Mutating a minibinder against a Nif11 domain-containing protein

The target was a Nif11 domain-containing protein from Halieaceae.

Target sequence: MVNTLLREIELRLDALFAQLAEGFDAPPAQRLRLEGLLEAAALLGIATQAELEAVLTERYCAAFSCSPAEDFGAQWQRLFPFPQIPAMQRRAPVVPSTSDDL

Starting binder sequence: GLKYYIYEEEDDYVLIERREKSGRLNAARVPREIFDEYRDLFEPPENPEEDEYGGYQVRLTKEGASERERERQERIVSFLILKYYYYLQ

Predicted complex (target, then binder):
Amino acid sequence: MVNTLLREIELRLDALFAQLAEGFDAPPAQRLRLEGLLEAAALLGIATQAELEAVLTERYCAAFSCSPAEDFGAQWQRLFPFPQIPAMQRRAPVVPSTSDDL
Amino acid sequence: GLKYYIYEEEDDYVLIERREKSGRLNAARVPREIFDEYRDLFEPPENPEEDEYGGYQVRLTKEGASERERERQERIVSFLILKYYYYLQ
């Protein structure tokens, strides 16, 4: 079961990145479901945050021949479908989005 | 589609619309400070006239960019749209 969740995450990352590489947008539901799987892996202790970031980096590089940091900078994680860590809940966020209180 | 419609009437976000290859119109409400970080991806508006909804049409900046760099720029905007997706009702 544990290896199956990580395998499914990798397969869905590959599918998402393949769609984007071909010039198609992905449906938001696809992103949200992938984020849910990433959150589950972290909550169940199947992978650490660092391990999930490594998986994301690996699949991104496989799809685009560059790292997410090369494209988006050192804080690239704020644009990717990662589980949200509630480190900023106590402050009024400046970034209104689906990942924001606004 | 490589044409983008930008609506900057609000103070705290920018609305970006793009028609994807499937024909679907996608929109994103990007926080203004995030959009400003990537504003240079877009050419200045060639047409100063706004449409009736206050939007203007732009394209990604192509001057001097390689095909690989243009693909990267389009990928960045695609991730912004994916992250900040705004349902059109």
């Amino acid at each position: 079961m544990v290896n199956t969740l990580l395998r499914e995450i990798e397969l869905r990352l590959d599918a998402l990145f393949a769609q984007l590489a071909e010039g198609f947008d992905a449906p938001p539901a696809q992103r949200l479901r992938l984020e849910g799987l990433l959150e589950a892996a972290a909550l169940l202790g199947i992978a650490t945050q660092a391990e999930l970031e490594a998986v994301l980096t690996e699949r991104y590089c496989a799809a685009f021949s560059c790292s997410p940091a090369e494209d988006f900078g050192a804080q690239w994680q704020r644009l990717f479908p990662f589980p949200q860590i509630p480190a900023m809940q106590r402050r009024a966020p400046v970034v209104p989005s689906t990942s924001d209180d606004l | 589609g490589l044409k983008y419609y930008i609506y900057e009437e609000e103070d705290d976000y920018v609305l970006i619309e793009r028609r994807e290859k499937s024909g679907r119109l996608n929109a994103a409400r990007v926080p203004r400070e995030i959009f400003d970080e990537y504003r240079d991806l877009f050419e200045p508006p060639e047409n100063p006239e706004e449409d009736e909804y206050g939007g203007y049409q732009v394209r990604l900046t192509k001057e001097g960019a390689s095909e690989r760099e243009r693909e990267r720029q389009e990928r960045i905007v695609s991730f912004l749209i994916l992250k900040y997706y705004y349902y059109l009702q």

All structures and mutation effects described here were computed, and none was measured experimentally.

The first design carried K21R and ranked about level with the starting sequence, which remained the parent sequence. In a binder loop, Lys21 had hydrogen bonded to the backbone of target Glu22 and rested against Gly23 and Phe24. Arginine kept the charge and the hydrogen bond but gave up the packing.

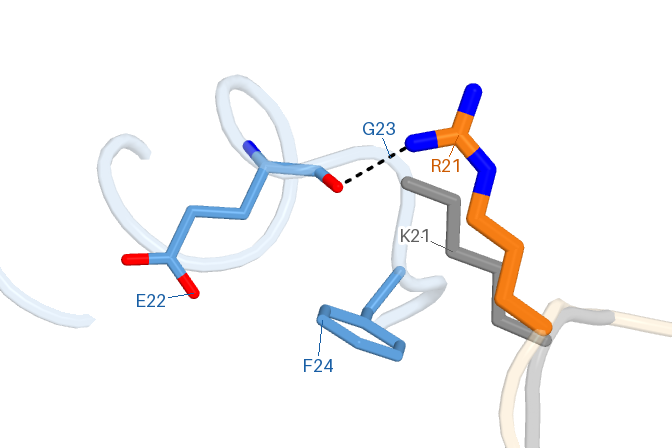
K21R near target Glu22, Gly23 and Phe24, with the old side chain gray, the new one orange and target residues blue. These views use one predicted model apiece and draw its polar contacts as dashes; a bond that most other predictions lack is treated as absent in the text.

R75I+Y84L was predicted to destabilize the complex. Arg75, on the binder's second helix, had formed a salt bridge with target Asp71, hydrogen bonded to Tyr60 and leaned on Phe64, while binder Tyr84 only grazed target Leu79. Isoleucine cannot make those polar bonds, a plausible cost, but the mutant could not be placed reliably on the target.

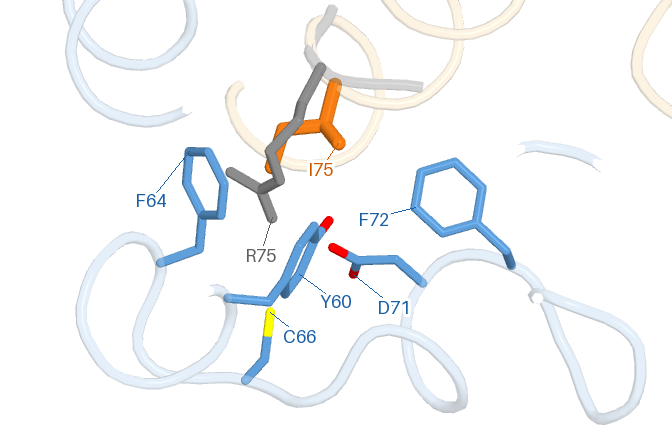
R75I laid onto the earlier pose, near target Tyr60, Phe64 and Asp71.

With E20D+K21R, predicted affinity rose sharply, and this became the parent sequence. On the binder's second strand, Asp20 kept glutamate's hydrogen bond to the backbone of target Asp25, still close to its negative charge, and added packing against Phe24. Binder Arg21 held all of lysine's contacts and gained a backbone-to-backbone hydrogen bond with target Gly23. Elsewhere, binder Asn26 and Ile81 settled against target Asp25, and binder Lys83 paired with target Glu35. Since K21R alone had been neutral, the shorter aspartate probably allowed a closer fit, by itself or together with the arginine.

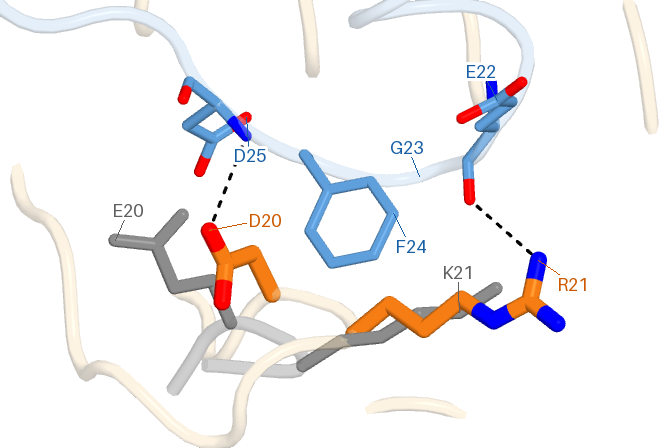
E20D and K21R beside target Glu22, Gly23, Phe24 and Asp25.

R18V+E37P ranked far lower. It removed salt bridges from binder Arg18, on the second strand, to target Asp25, and from binder Glu37, on the first helix, to target Arg78. Binder Glu33 took over the pairing with Arg78, evidently without making up the loss. Proline may also have strained the helix, and either mutation could have dominated.

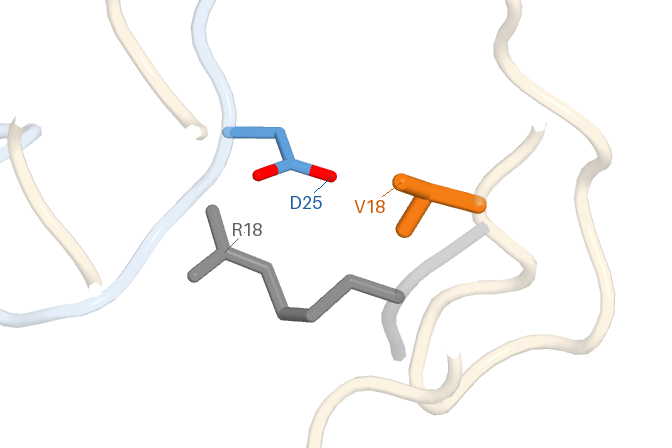
R18V beside target Asp25.

Y85W was predicted to stabilize the complex and was carried forward. In the loop after the binder's second helix, Tyr85 had touched only target Pro28, whereas tryptophan covered Ala26, Pro27 and Pro28. Proline rings stack well against aromatic faces, so the broader indole probably suited this stretch better. The gain came even though binder Arg75 lost its hydrogen bond to target Tyr60.

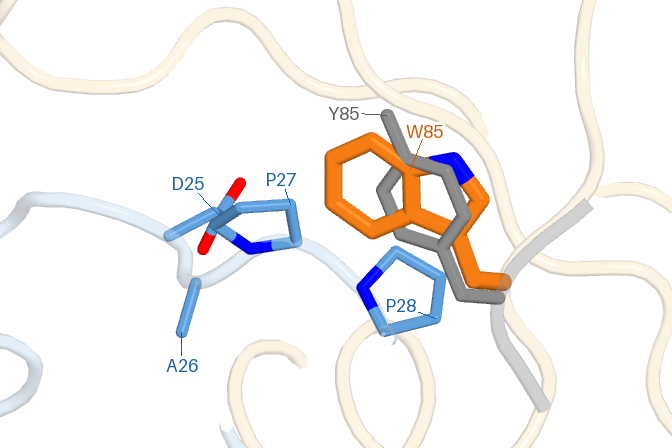
Y85W beside target Asp25, Ala26, Pro27 and Pro28.

Predicted affinity fell steeply with R75E+L82V, both on the second helix. Glu75 still touched target Phe64 but put a negative charge beside Asp71, where there had been a salt bridge. Binder Val82 kept its backbone hydrogen bond and packing with target Arg31 but no longer reached Leu16. The binder shifted, and both repulsion and lost hydrophobic contact may have contributed.

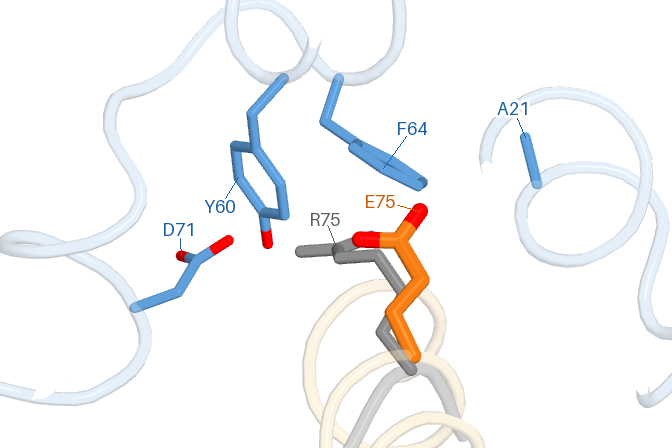
R75E near target Tyr60, Phe64 and Asp71, with the old binder laid onto the new pose.

N26D was predicted to destabilize the complex strongly. Asn26, on the binder's third strand, had hydrogen bonded to target Asp25 and packed against it. Aspartate has nearly the same shape but replaces a hydrogen bond donor with a negative charge, which likely repelled Asp25. The binder moved, and its Asp20 lost its hold on target Phe24 and Asp25.

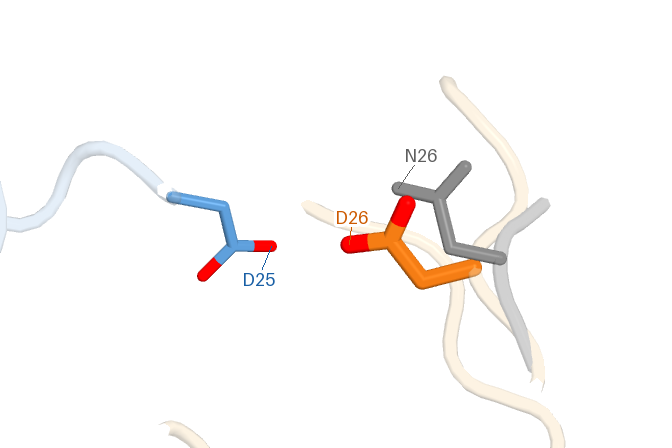
N26D beside target Asp25, with the old binder laid onto the new pose.

The S22N+F79L design ranked far below the parent sequence. From the second helix, binder Phe79 had filled a largely aromatic pocket of target Phe17, Leu20, Tyr60, Phe64, Phe72 and Phe80. Leucine reached only Leu20, Phe72 and Phe80. In the binder loop, Asn22 lost serine's contact with target Phe24, and neighboring Asp20 and Arg21 shed hydrogen bonds as the binder shifted. An underfilled pocket and a disturbed loop were both plausible causes.

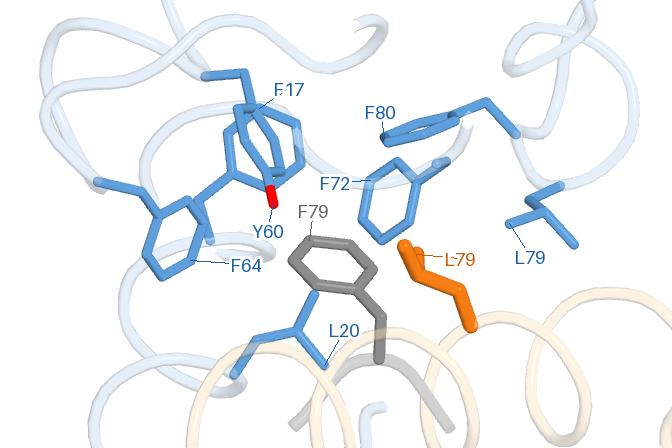
F79L among target Phe17, Leu20, Tyr60, Phe64, Phe72 and Phe80.

L41F+Y53F ranked higher and became the parent sequence. Neither binder position, 41 in the first helix or 53 in a loop, made steady contact with the target before or after. The binder did reposition: its Ile34 met target Leu79, its Arg72 formed a salt bridge with target Asp71, and its Arg75 regained target Tyr60. Other contacts went, including a hydrogen bond from binder Tyr38 to the backbone of target Phe72. The benefit was presumably indirect and could not be assigned to either mutation.

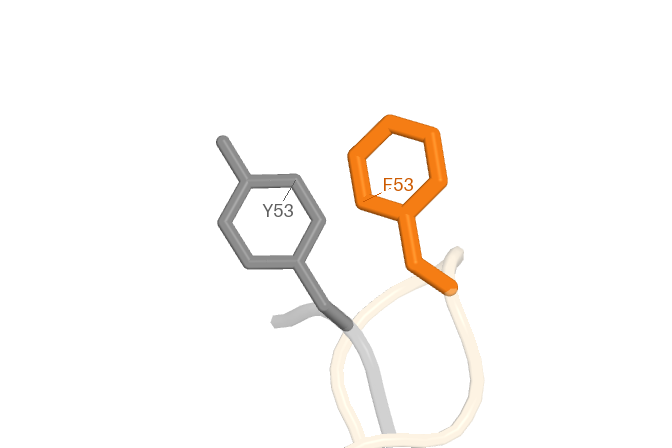
Y53F, with the old binder laid onto the new pose and no target residue close enough to draw.

E8D lowered predicted affinity. This binder loop position had no steady target contact with either side chain, yet the contacts just gained by binder Ile34, Arg72 and Arg75 disappeared. How the shorter acid would cause that was unclear.

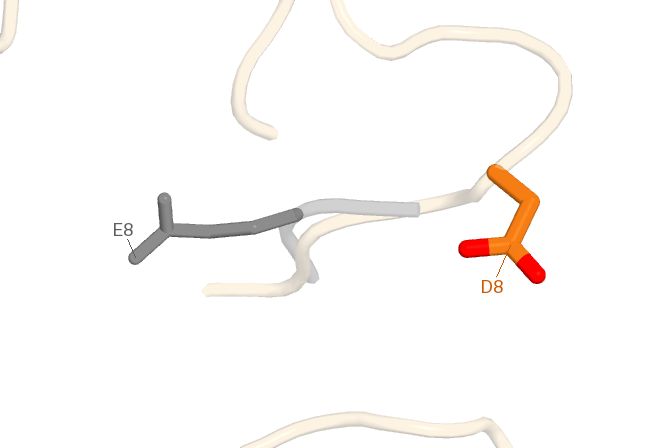
E8D, with the old binder laid onto the new pose and no target residue near enough to show.

R18H+R72H ranked lower. Binder His18 hydrogen bonded to target Asp25, and His72, on the second helix, kept the bond to the backbone of target Asp71, but both salt bridges were gone and the binder shifted. Histidine is shorter than arginine and mostly neutral, so it probably complemented these acids less well.

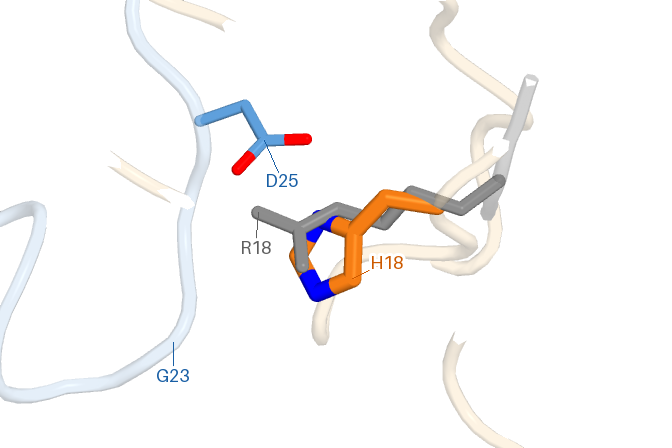
R18H beside target Gly23 and Asp25.

For S22F+E33D, the prediction was a large drop in affinity. Binder Phe22 touched target Phe24 as serine had, and position 33 on the first helix had no steady contact either way. As the binder moved, its Asp20 and Arg21 lost their hydrogen bonds to the backbones of target Asp25 and Gly23. The bulky ring may have displaced the loop, though it was not tested alone.

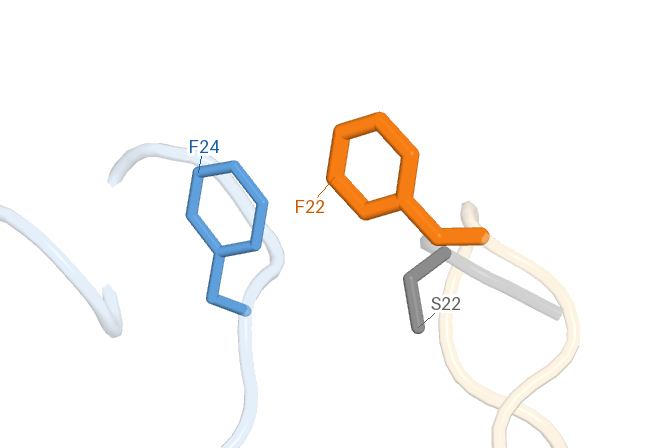
S22F beside target Phe24, with the old binder laid onto the new pose.

F79I+W85Y was predicted to destabilize the complex. Binder Ile79 reached only Phe72 and Phe80 in the target's pocket, and binder Tyr85 kept only target Pro28, where tryptophan had spanned Asp25 through Pro28. Both smaller side chains covered less surface, which new packing elsewhere apparently did not offset.

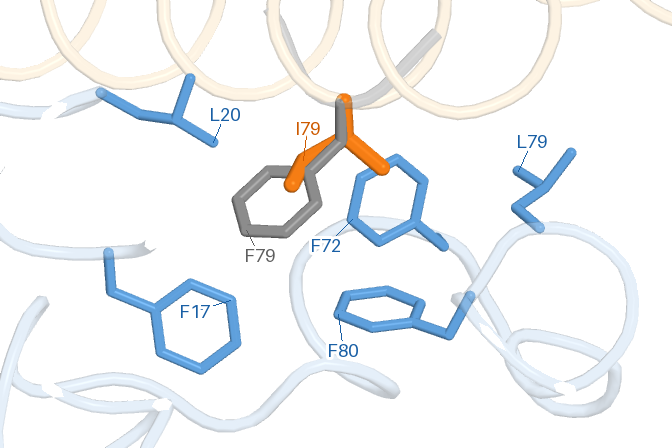
F79I near target Phe17, Leu20, Phe72 and Phe80, with the old binder laid onto the new pose.

Predicted affinity fell with E33D+W85R. Binder Arg85 hydrogen bonded to the backbone of target Ala26 and touched Pro28, but lacked tryptophan's broad packing, and binder Tyr87 came away from Pro28. Binder Asp33 made no steady contact. A hydrogen bond seemed a poor trade for a flat ring over the prolines.

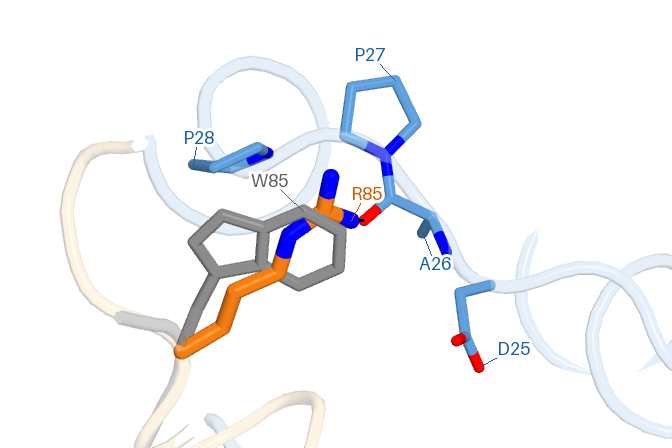
W85R near target Ala26, Pro27 and Pro28, with the old binder laid onto the new pose.

E71R+W85Y ranked much lower. Binder Tyr85 again touched only target Pro28, while binder position 71 on the second helix had no steady contact with either charge. Losing tryptophan probably contributed, but the contacts did not explain the size of the drop.

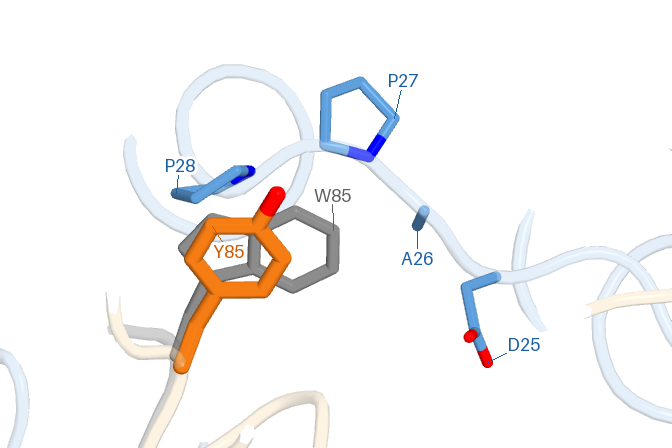
W85Y beside target Asp25, Ala26, Pro27 and Pro28.

E33D+K83R left predicted affinity about unchanged and was not kept. Lys83, on the binder's second helix, had hydrogen bonded to the backbones of target Arg78 and Phe80. Arginine lost those bonds but still lay against target Leu79 and Pro81, so the bonds may have been dispensable. Binder Asp33 again made no steady contact, and its apparent tolerance here pointed toward S22F and W85R as the causes of the earlier losses.

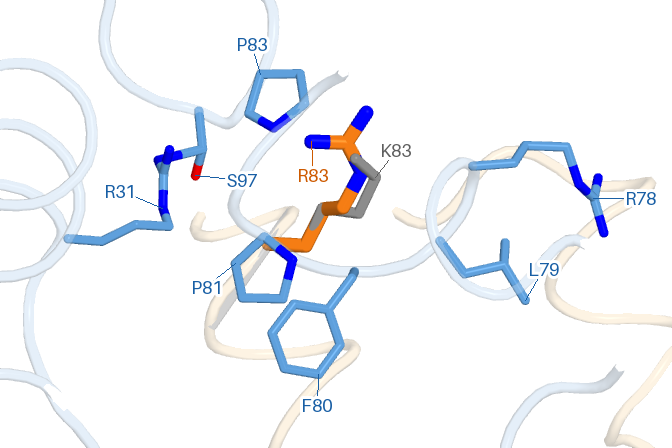
K83R near target Arg78, Leu79, Phe80 and Pro81, with the old binder laid onto the new pose.

Q73R was predicted to destabilize the complex greatly. Neither side chain at this position on the binder's second helix steadily touched the target. Binder Trp85 lost its packing against target Asp25, but that small change hardly accounted for the result.

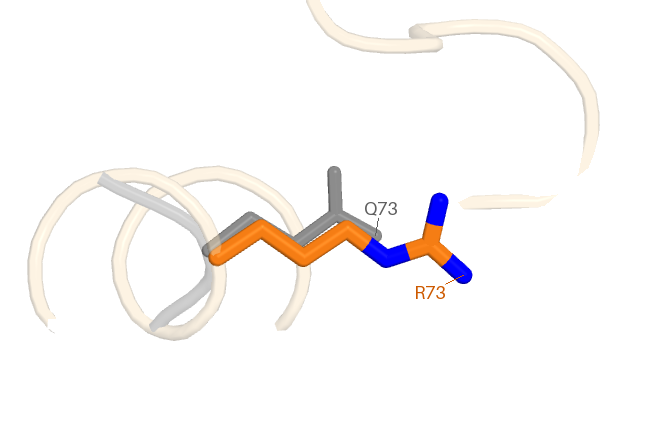
Q73R, with no target residue close enough to draw.

The best design overall combined E20D+K21R+L41F+Y53F+Y85W. It ranked far higher than the starting sequence, and its interface was predicted with confidence.

Final sequence: GLKYYIYEEEDDYVLIERRDRSGRLNAARVPREIFDEYRDFFEPPENPEEDEFGGYQVRLTKEGASERERERQERIVSFLILKYWYYLQ

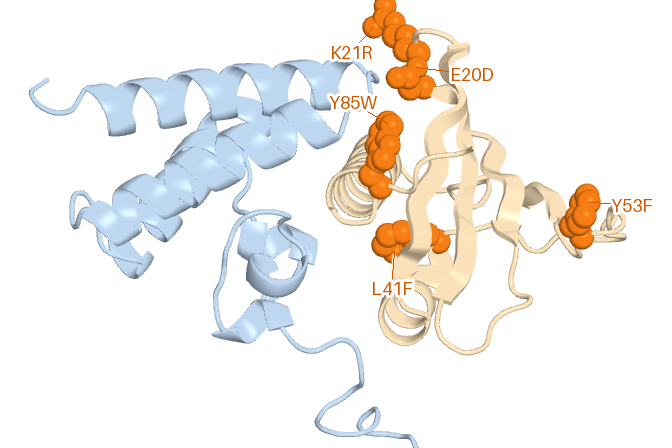
The whole final complex, with the target pale blue, the binder pale orange and side chains that differ from the start as orange spheres.

Against this target, the predictions favor large aromatic side chains at binder positions 79 and 85: phenylalanine for the target's aromatic pocket and tryptophan across target Pro27 and Pro28, with binder Leu82 reaching target Leu16. Around target Asp25, they favor a positive Arg18, a neutral hydrogen bond donor in Asn26, and the Asp20 and Arg21 pair followed by a small Ser22. Binder Arg72 and Arg75 suit target Asp71, and binder Glu37 suits target Arg78, although much of this evidence came from paired mutations.

The predictions argue against adding acids near target Asp25 or Asp71, removing the salt bridges, or shrinking the aromatic anchors. Away from the interface, they favor keeping binder Glu8, Gln73 and the Phe41 and Phe53 pair, even though none of these steadily touched the target.